The target is a bacterial endonuclease containing a URI domain. The site is a surface where helices, strands and loops meet, and the binder is a 125-residue nanobody.

Target sequence: MDGEAAPREKRYWVYILRCADGTLYTGITNDVPRRLAAHNSGRGAKYTRGRGPVELVYREACGEKSAALRREAAVKRLSREEKLRLMGEVCQ

Starting nanobody: EVQLVESGGGVVQPGRSLRLSCAASGFLFRLYAMHWVRQAPGKGLEWIGNIDFEGTTNYNPSLKSLVTISRDDSTNTLYLQMNSLRAEDTAIYYCARQSPLYDPTTGNLGALDSWGKGTLVTVSS

Numbering is sequential along each chain, with no antibody scheme, and residues belong to the nanobody unless marked as the target's. All structures and binding outcomes here are computed, and none has been measured. Each trial modifies the incumbent, the best design so far, and is compared with it.

Trial 1 makes F53S/L109D. Phe53 in CDR2 rests against target Arg70, Arg71 and Ala74, while Leu109 in CDR3 has no consistent contact. Is this change predicted to mature affinity?

Result: No, predicted affinity erodes, and the variant cannot be placed reliably. Serine is probably too small to cover this helical patch, though L109D may share the blame.

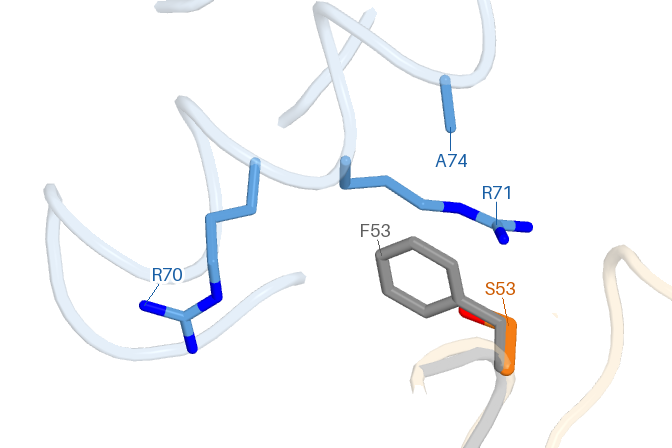
F53S is overlaid on the earlier pose, with the old side chain gray, the new one orange and target Arg70, Arg71 and Ala74 blue. The close-ups each come from a single predicted structure, whose polar contacts are dashed; the text counts only contacts that most of the models share.

Trial 2, F53E/P100Y, replaces the same ring along with CDR3's Pro100, which touches target Glu60 and Val90. Is it correct that this variant outperforms the incumbent in modelled binding?

Result: Incorrect; it underperforms, with no dependable binding geometry. A charge complementary to the arginines may not replace ring packing, and losing proline may loosen CDR3.

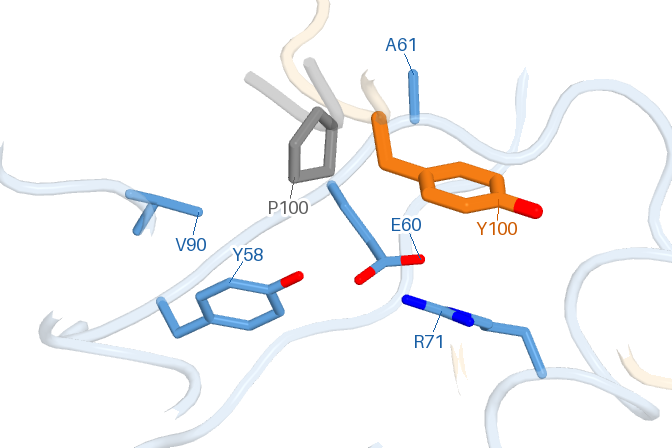
P100Y is shown with target Glu60, Ala61 and Val90.

Trial 3 makes L28K/Y32F in CDR1. Leu28 lies against target Glu82 and Arg85, and its backbone hydrogen-bonds to target Glu89. Tyr32 meets target Leu86 and Val90. Does the pair weaken predicted binding?

Result: Yes, it does. The new contacts are uncertain, but lysine may be repelled by target Arg85, or the tyrosine hydroxyl may be missed.

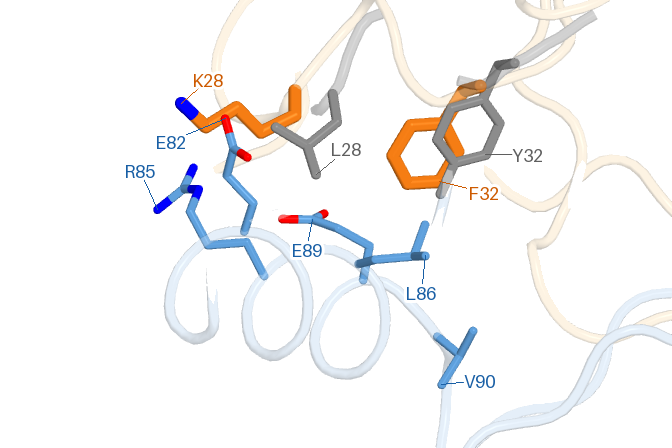
L28K/Y32F is shown with target Glu82, Arg85, Leu86 and Glu89.

Trial 4, P100Q/L101Y, changes two CDR3 neighbours that both touch target Val90. Would this be expected to mature affinity?

Result: No, computed affinity falls, and no clear pose emerges. A rigid proline and an aliphatic leucine plausibly suit the nonpolar valine better than these more polar replacements.

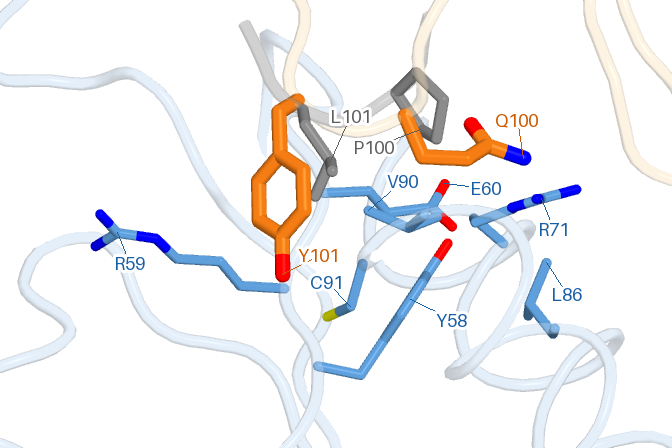
P100Q/L101Y is shown with target Arg59, Glu60 and Val90.

Trial 5, F53Y/L101Y, alters the ring beside target Ala74 and the leucine on target Val90. Is it correct to expect better binding than the incumbent's?

Result: Incorrect; the variant is predicted to underperform, and its placement is unsure. L101Y has now appeared in two losses, but burying a hydroxyl at position 53 could also be costly.

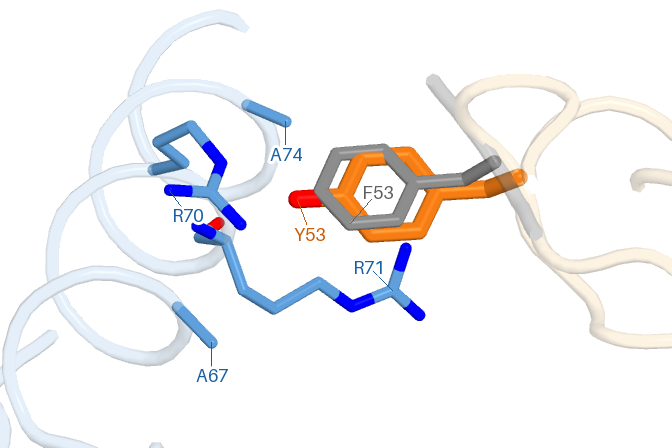
F53Y is shown with target Arg70, Arg71 and Ala74.

Trial 6 makes F53W/L112F. Phe53 covers target Arg70, Arg71 and Ala74, whereas CDR3's Leu112 has no regular partner on the target. Does this weaken modelled binding?

Result: No, it strengthens it, and both substitutions are carried forward. Trp53 meets the same three residues, and Phe112 gains no lasting contact. The broader indole probably covers the alanine and the arginines' aliphatic stems more fully, although an indirect effect of Phe112 is possible.

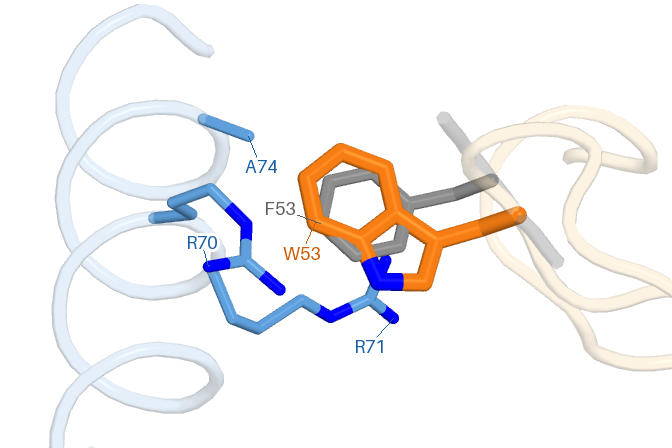
F53W is shown with target Arg70, Arg71 and Ala74.

Trial 7 makes F27D/L28P. Phe27 in CDR1 leans on target Glu89, which also hydrogen-bonds to Leu28's backbone. Is this an affinity-maturing change in the predictions?

Result: No, predicted affinity erodes sharply, leaving no trustworthy pose. Aspartate may repel the glutamate, and proline has no backbone NH to donate to it.

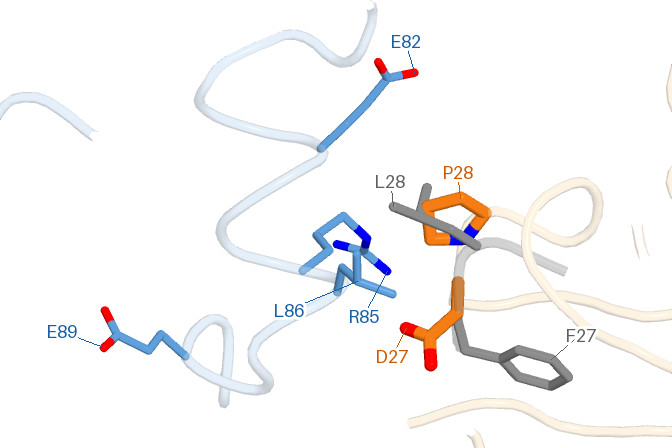
F27D/L28P is shown with target Glu82, Arg85 and Glu89.

Trial 8 makes L28R/L31Y. Leu28 touches target Arg85, while CDR1's Leu31 contacts target Leu78 and hydrogen-bonds through its backbone to target Arg71. Is it correct that the variant beats the incumbent in computed binding?

Result: Incorrect; it falls far behind. With its position unresolved, repulsion between arginines and crowding around position 31 are only plausible explanations.

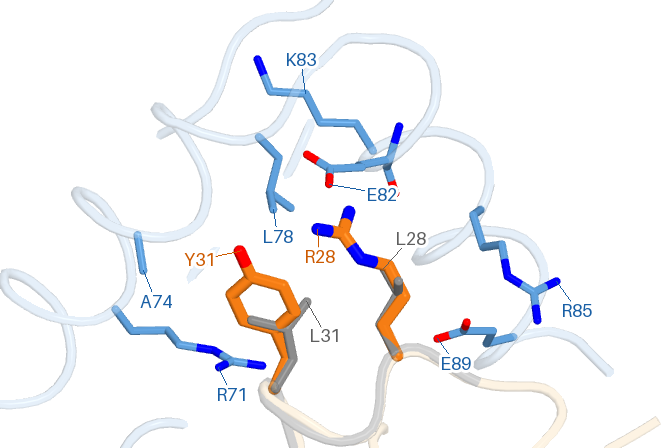
L28R/L31Y is overlaid on the earlier pose beside target Arg71, Leu78 and Arg85.

Trial 9, L31D/D103P, replaces the leucine on target Leu78 and CDR3's Asp103, which in this incumbent touches target Trp13 and forms a salt bridge with target Arg11. Does it weaken predicted binding?

Result: Yes, greatly, and the complex is poorly defined. Likely costs are a charge against a nonpolar surface and the loss of the salt bridge.

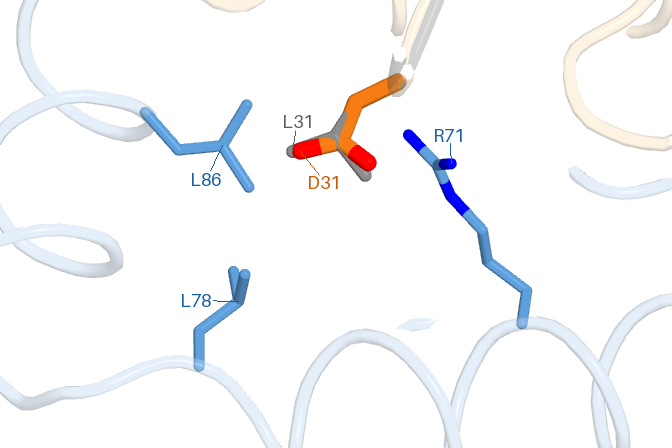
L31D is overlaid on the earlier pose beside target Arg71, Leu78 and Leu86.

Trial 10 makes L28H/Y32L. Leu28 sits on target Arg85, and Tyr32 touches target Leu86 and now hydrogen-bonds to target Glu89. Is affinity expected to mature?

Result: No, modelled affinity drops steeply, without a credible pose. Leucine cannot supply the hydroxyl's bond, and histidine's stiff ring may fit position 28 poorly.

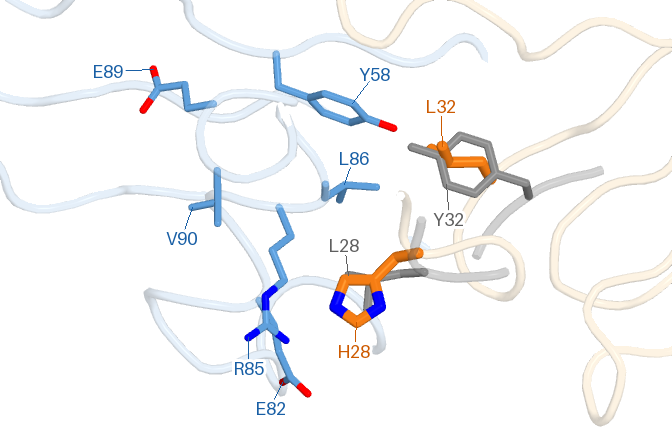
L28H/Y32L is shown with target Arg85, Leu86 and Glu89.

Trial 11, F27Y/L28Q, changes the ring on target Glu89 and the leucine on target Arg85. Is it correct that this variant is predicted to outperform the incumbent?

Result: Correct; it does so by a wide margin and becomes the incumbent. Tyr27 packs as phenylalanine does. Gln28 retains leucine's contacts, lies against target Glu89, and adds hydrogen bonds to that residue and the backbone of target Glu82. Its flexible, neutral amide probably explains the gain by bonding among mixed charges without repelling any.

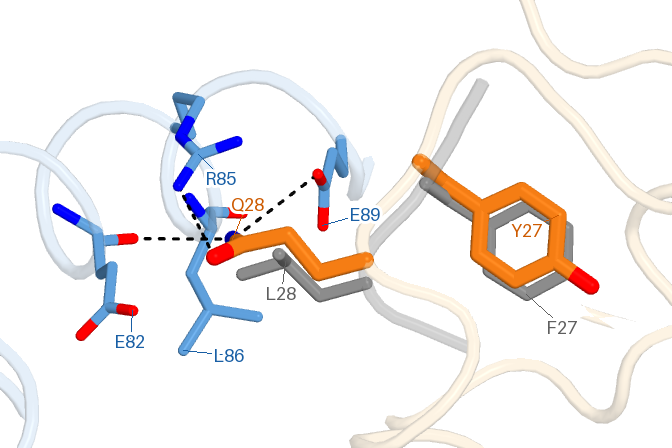
F27Y/L28Q is shown with target Glu82, Arg85 and Glu89.

Trial 12, Y27F/W53F, alters the ring on target Glu89 and the indole across target Arg70, Arg71 and Ala74. Does it weaken computed binding?

Result: Yes, severely. Phe27 keeps its contact, but Phe53 no longer reaches target Arg70, which points to the smaller ring at 53 as the likelier cause.

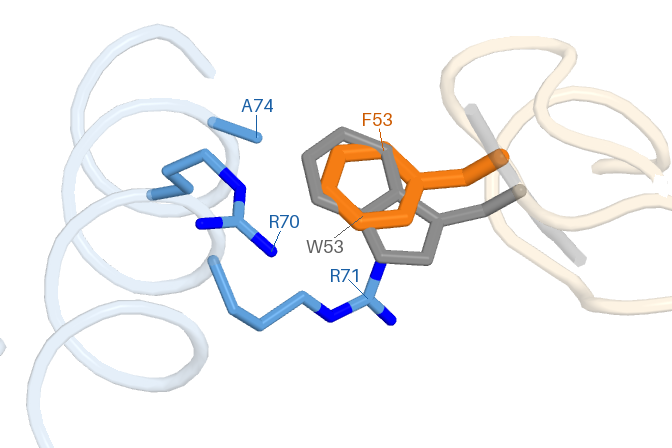
W53F is shown with target Arg70, Arg71 and Ala74.

Trial 13 makes Y27F/D103Y. Tyr27 rests on target Glu89, and Asp103 pairs with target Arg11. Would this count as a predicted gain in affinity?

Result: Yes, modelled affinity matures, and both substitutions are kept. Phe27 holds the same contact. Tyr103 gives up the salt bridge but spreads over target Arg11, Trp13, Ala61 and Gly63, hydrogen-bonding to the tryptophan. This wider packing seems to outweigh the lost charge pair.

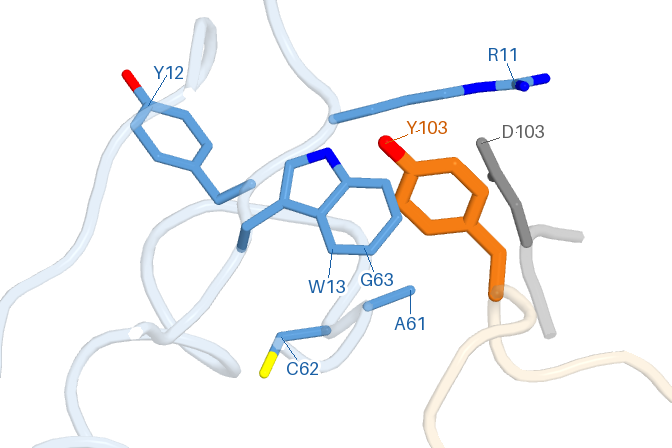
D103Y is shown with target Arg11, Trp13, Ala61 and Gly63.

Trial 14, L101S/Y103F, changes that tyrosine and Leu101, now against target Arg59, Val90 and Gln92. Is it correct that predicted binding surpasses the incumbent's?

Result: Incorrect; the variant underperforms. Ser101 only grazes the target, while Phe103 keeps the ring contacts without the hydrogen bond. Lost leucine packing is probably the main cost.

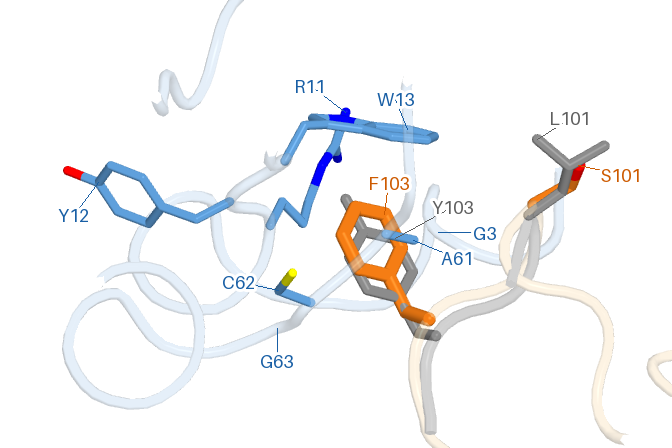
L101S/Y103F is shown with target Arg11, Trp13 and Ala61.

Trial 15 makes Q28L/E54D. Gln28 bonds to target Glu82 and Glu89, and CDR2's Glu54 forms a salt bridge with target Arg70. Is binding expected to weaken?

Result: Yes, it is. Leu28 lacks the amide's bonds, and the shorter Asp54 hardly reaches the arginine, so both may contribute. Elsewhere Leu31 gains contact with target Leu86, but Leu101 leaves target Arg59, and Arg97 and Tyr103 lose hydrogen bonds, suggesting a wider shift.

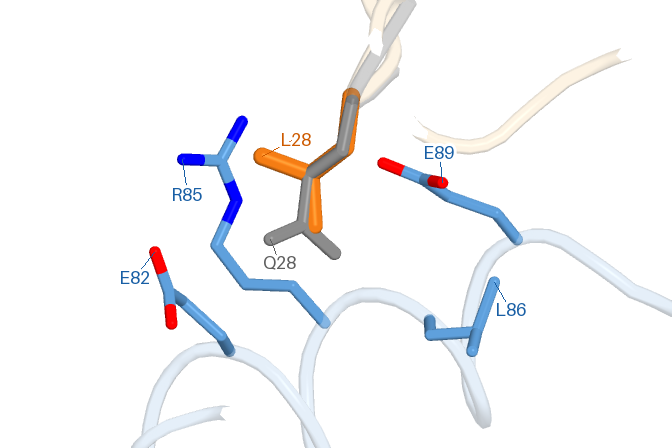
Q28L is shown with target Glu82, Arg85 and Glu89.

Trial 16 makes Y102T/Y103F in CDR3. Tyr102 just brushes target Ala61, and Tyr103 both lies against and hydrogen-bonds to target Trp13. Does this mature predicted affinity?

Result: No, it stays about flat, and the incumbent remains. Thr102 is similarly peripheral, and Phe103 preserves the packing. The hydroxyl at 103 thus looks dispensable, which further implicates L101S in trial 14.

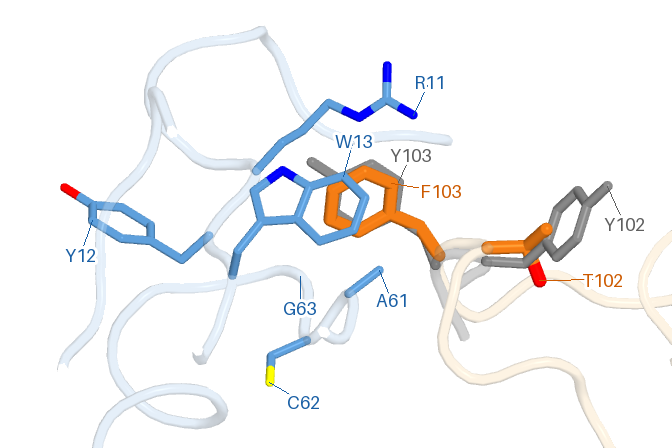
Y102T/Y103F is shown with target Arg11, Trp13 and Ala61.

Trial 17 makes Y32N/R97T. Tyr32 touches target Val90 and hydrogen-bonds to target Glu89, whose backbone accepts a bond from CDR3's Arg97. Is it correct that this variant outdoes the incumbent in modelled binding?

Result: Incorrect; it does far worse and finds no convincing placement. Both replacements are polar, but probably too short to reach the same partners.

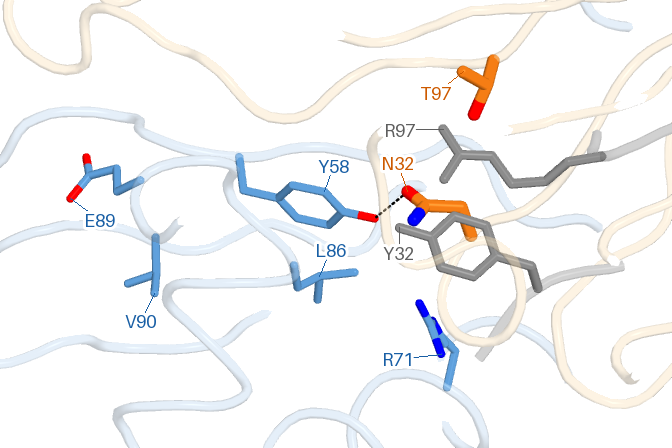
Y32N/R97T is shown with target Leu86, Glu89 and Val90.

Trial 18 makes P100T/Y103R. Pro100 contacts target Glu60 and Val90 and shares a backbone hydrogen bond with target Ala61. Tyr103 covers the patch around target Arg11 and Trp13. Does the pair weaken predicted binding?

Result: Yes, by a large margin, and the new contacts cannot be trusted. Threonine may relax the loop's shape, and arginine may be repelled by target Arg11.

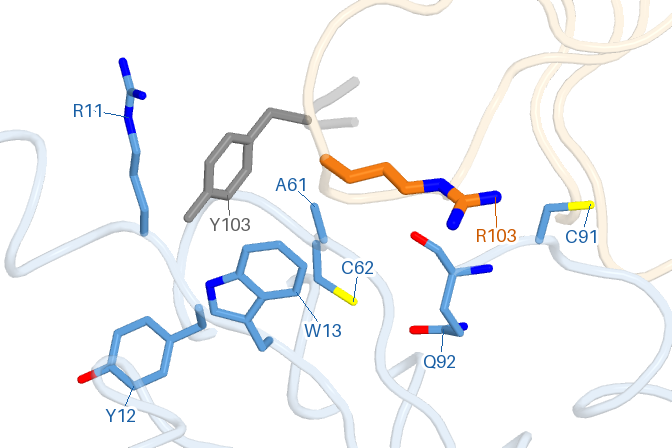
Y103R is overlaid on the earlier pose beside target Arg11, Trp13 and Ala61.

The top-ranked design is the trial 13 variant, which differs from the start by L28Q/F53W/D103Y/L112F. It is predicted to bind far better than the start, with a confidently modelled interface.

Final nanobody: EVQLVESGGGVVQPGRSLRLSCAASGFQFRLYAMHWVRQAPGKGLEWIGNIDWEGTTNYNPSLKSLVTISRDDSTNTLYLQMNSLRAEDTAIYYCARQSPLYYPTTGNLGAFDSWGKGTLVTVSS

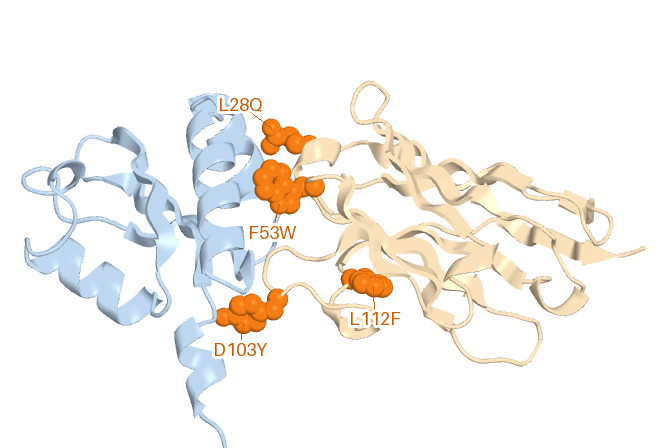
The final complex shows the target in pale blue and the nanobody in pale orange, with side chains that differ from the start as orange spheres.

Because substitutions come in pairs, the preferences at single positions are inferences. In CDR1, the predictions favor neutral hydrogen-bonding side chains, Gln28 and Tyr32, around target Glu89, with an aromatic ring at 27 and leucine at 31 against target Leu78. Arg30 pairs with target Glu82 but is untested. In CDR2, they favor a broad tryptophan at 53 and a glutamate at 54 long enough to reach target Arg70.

In CDR3, the predictions favor Arg97 reaching the backbone of target Glu89, Pro100 and Leu101 on target Val90, and tyrosine or phenylalanine at 103 beside target Trp13. Position 102 appears tolerant, and the role of Phe112 is unclear. They disfavor shortening the contacting side chains, acids at 27, 31 or 53, positive charges at 28 or 103, proline at either of those two positions, and replacing Pro100.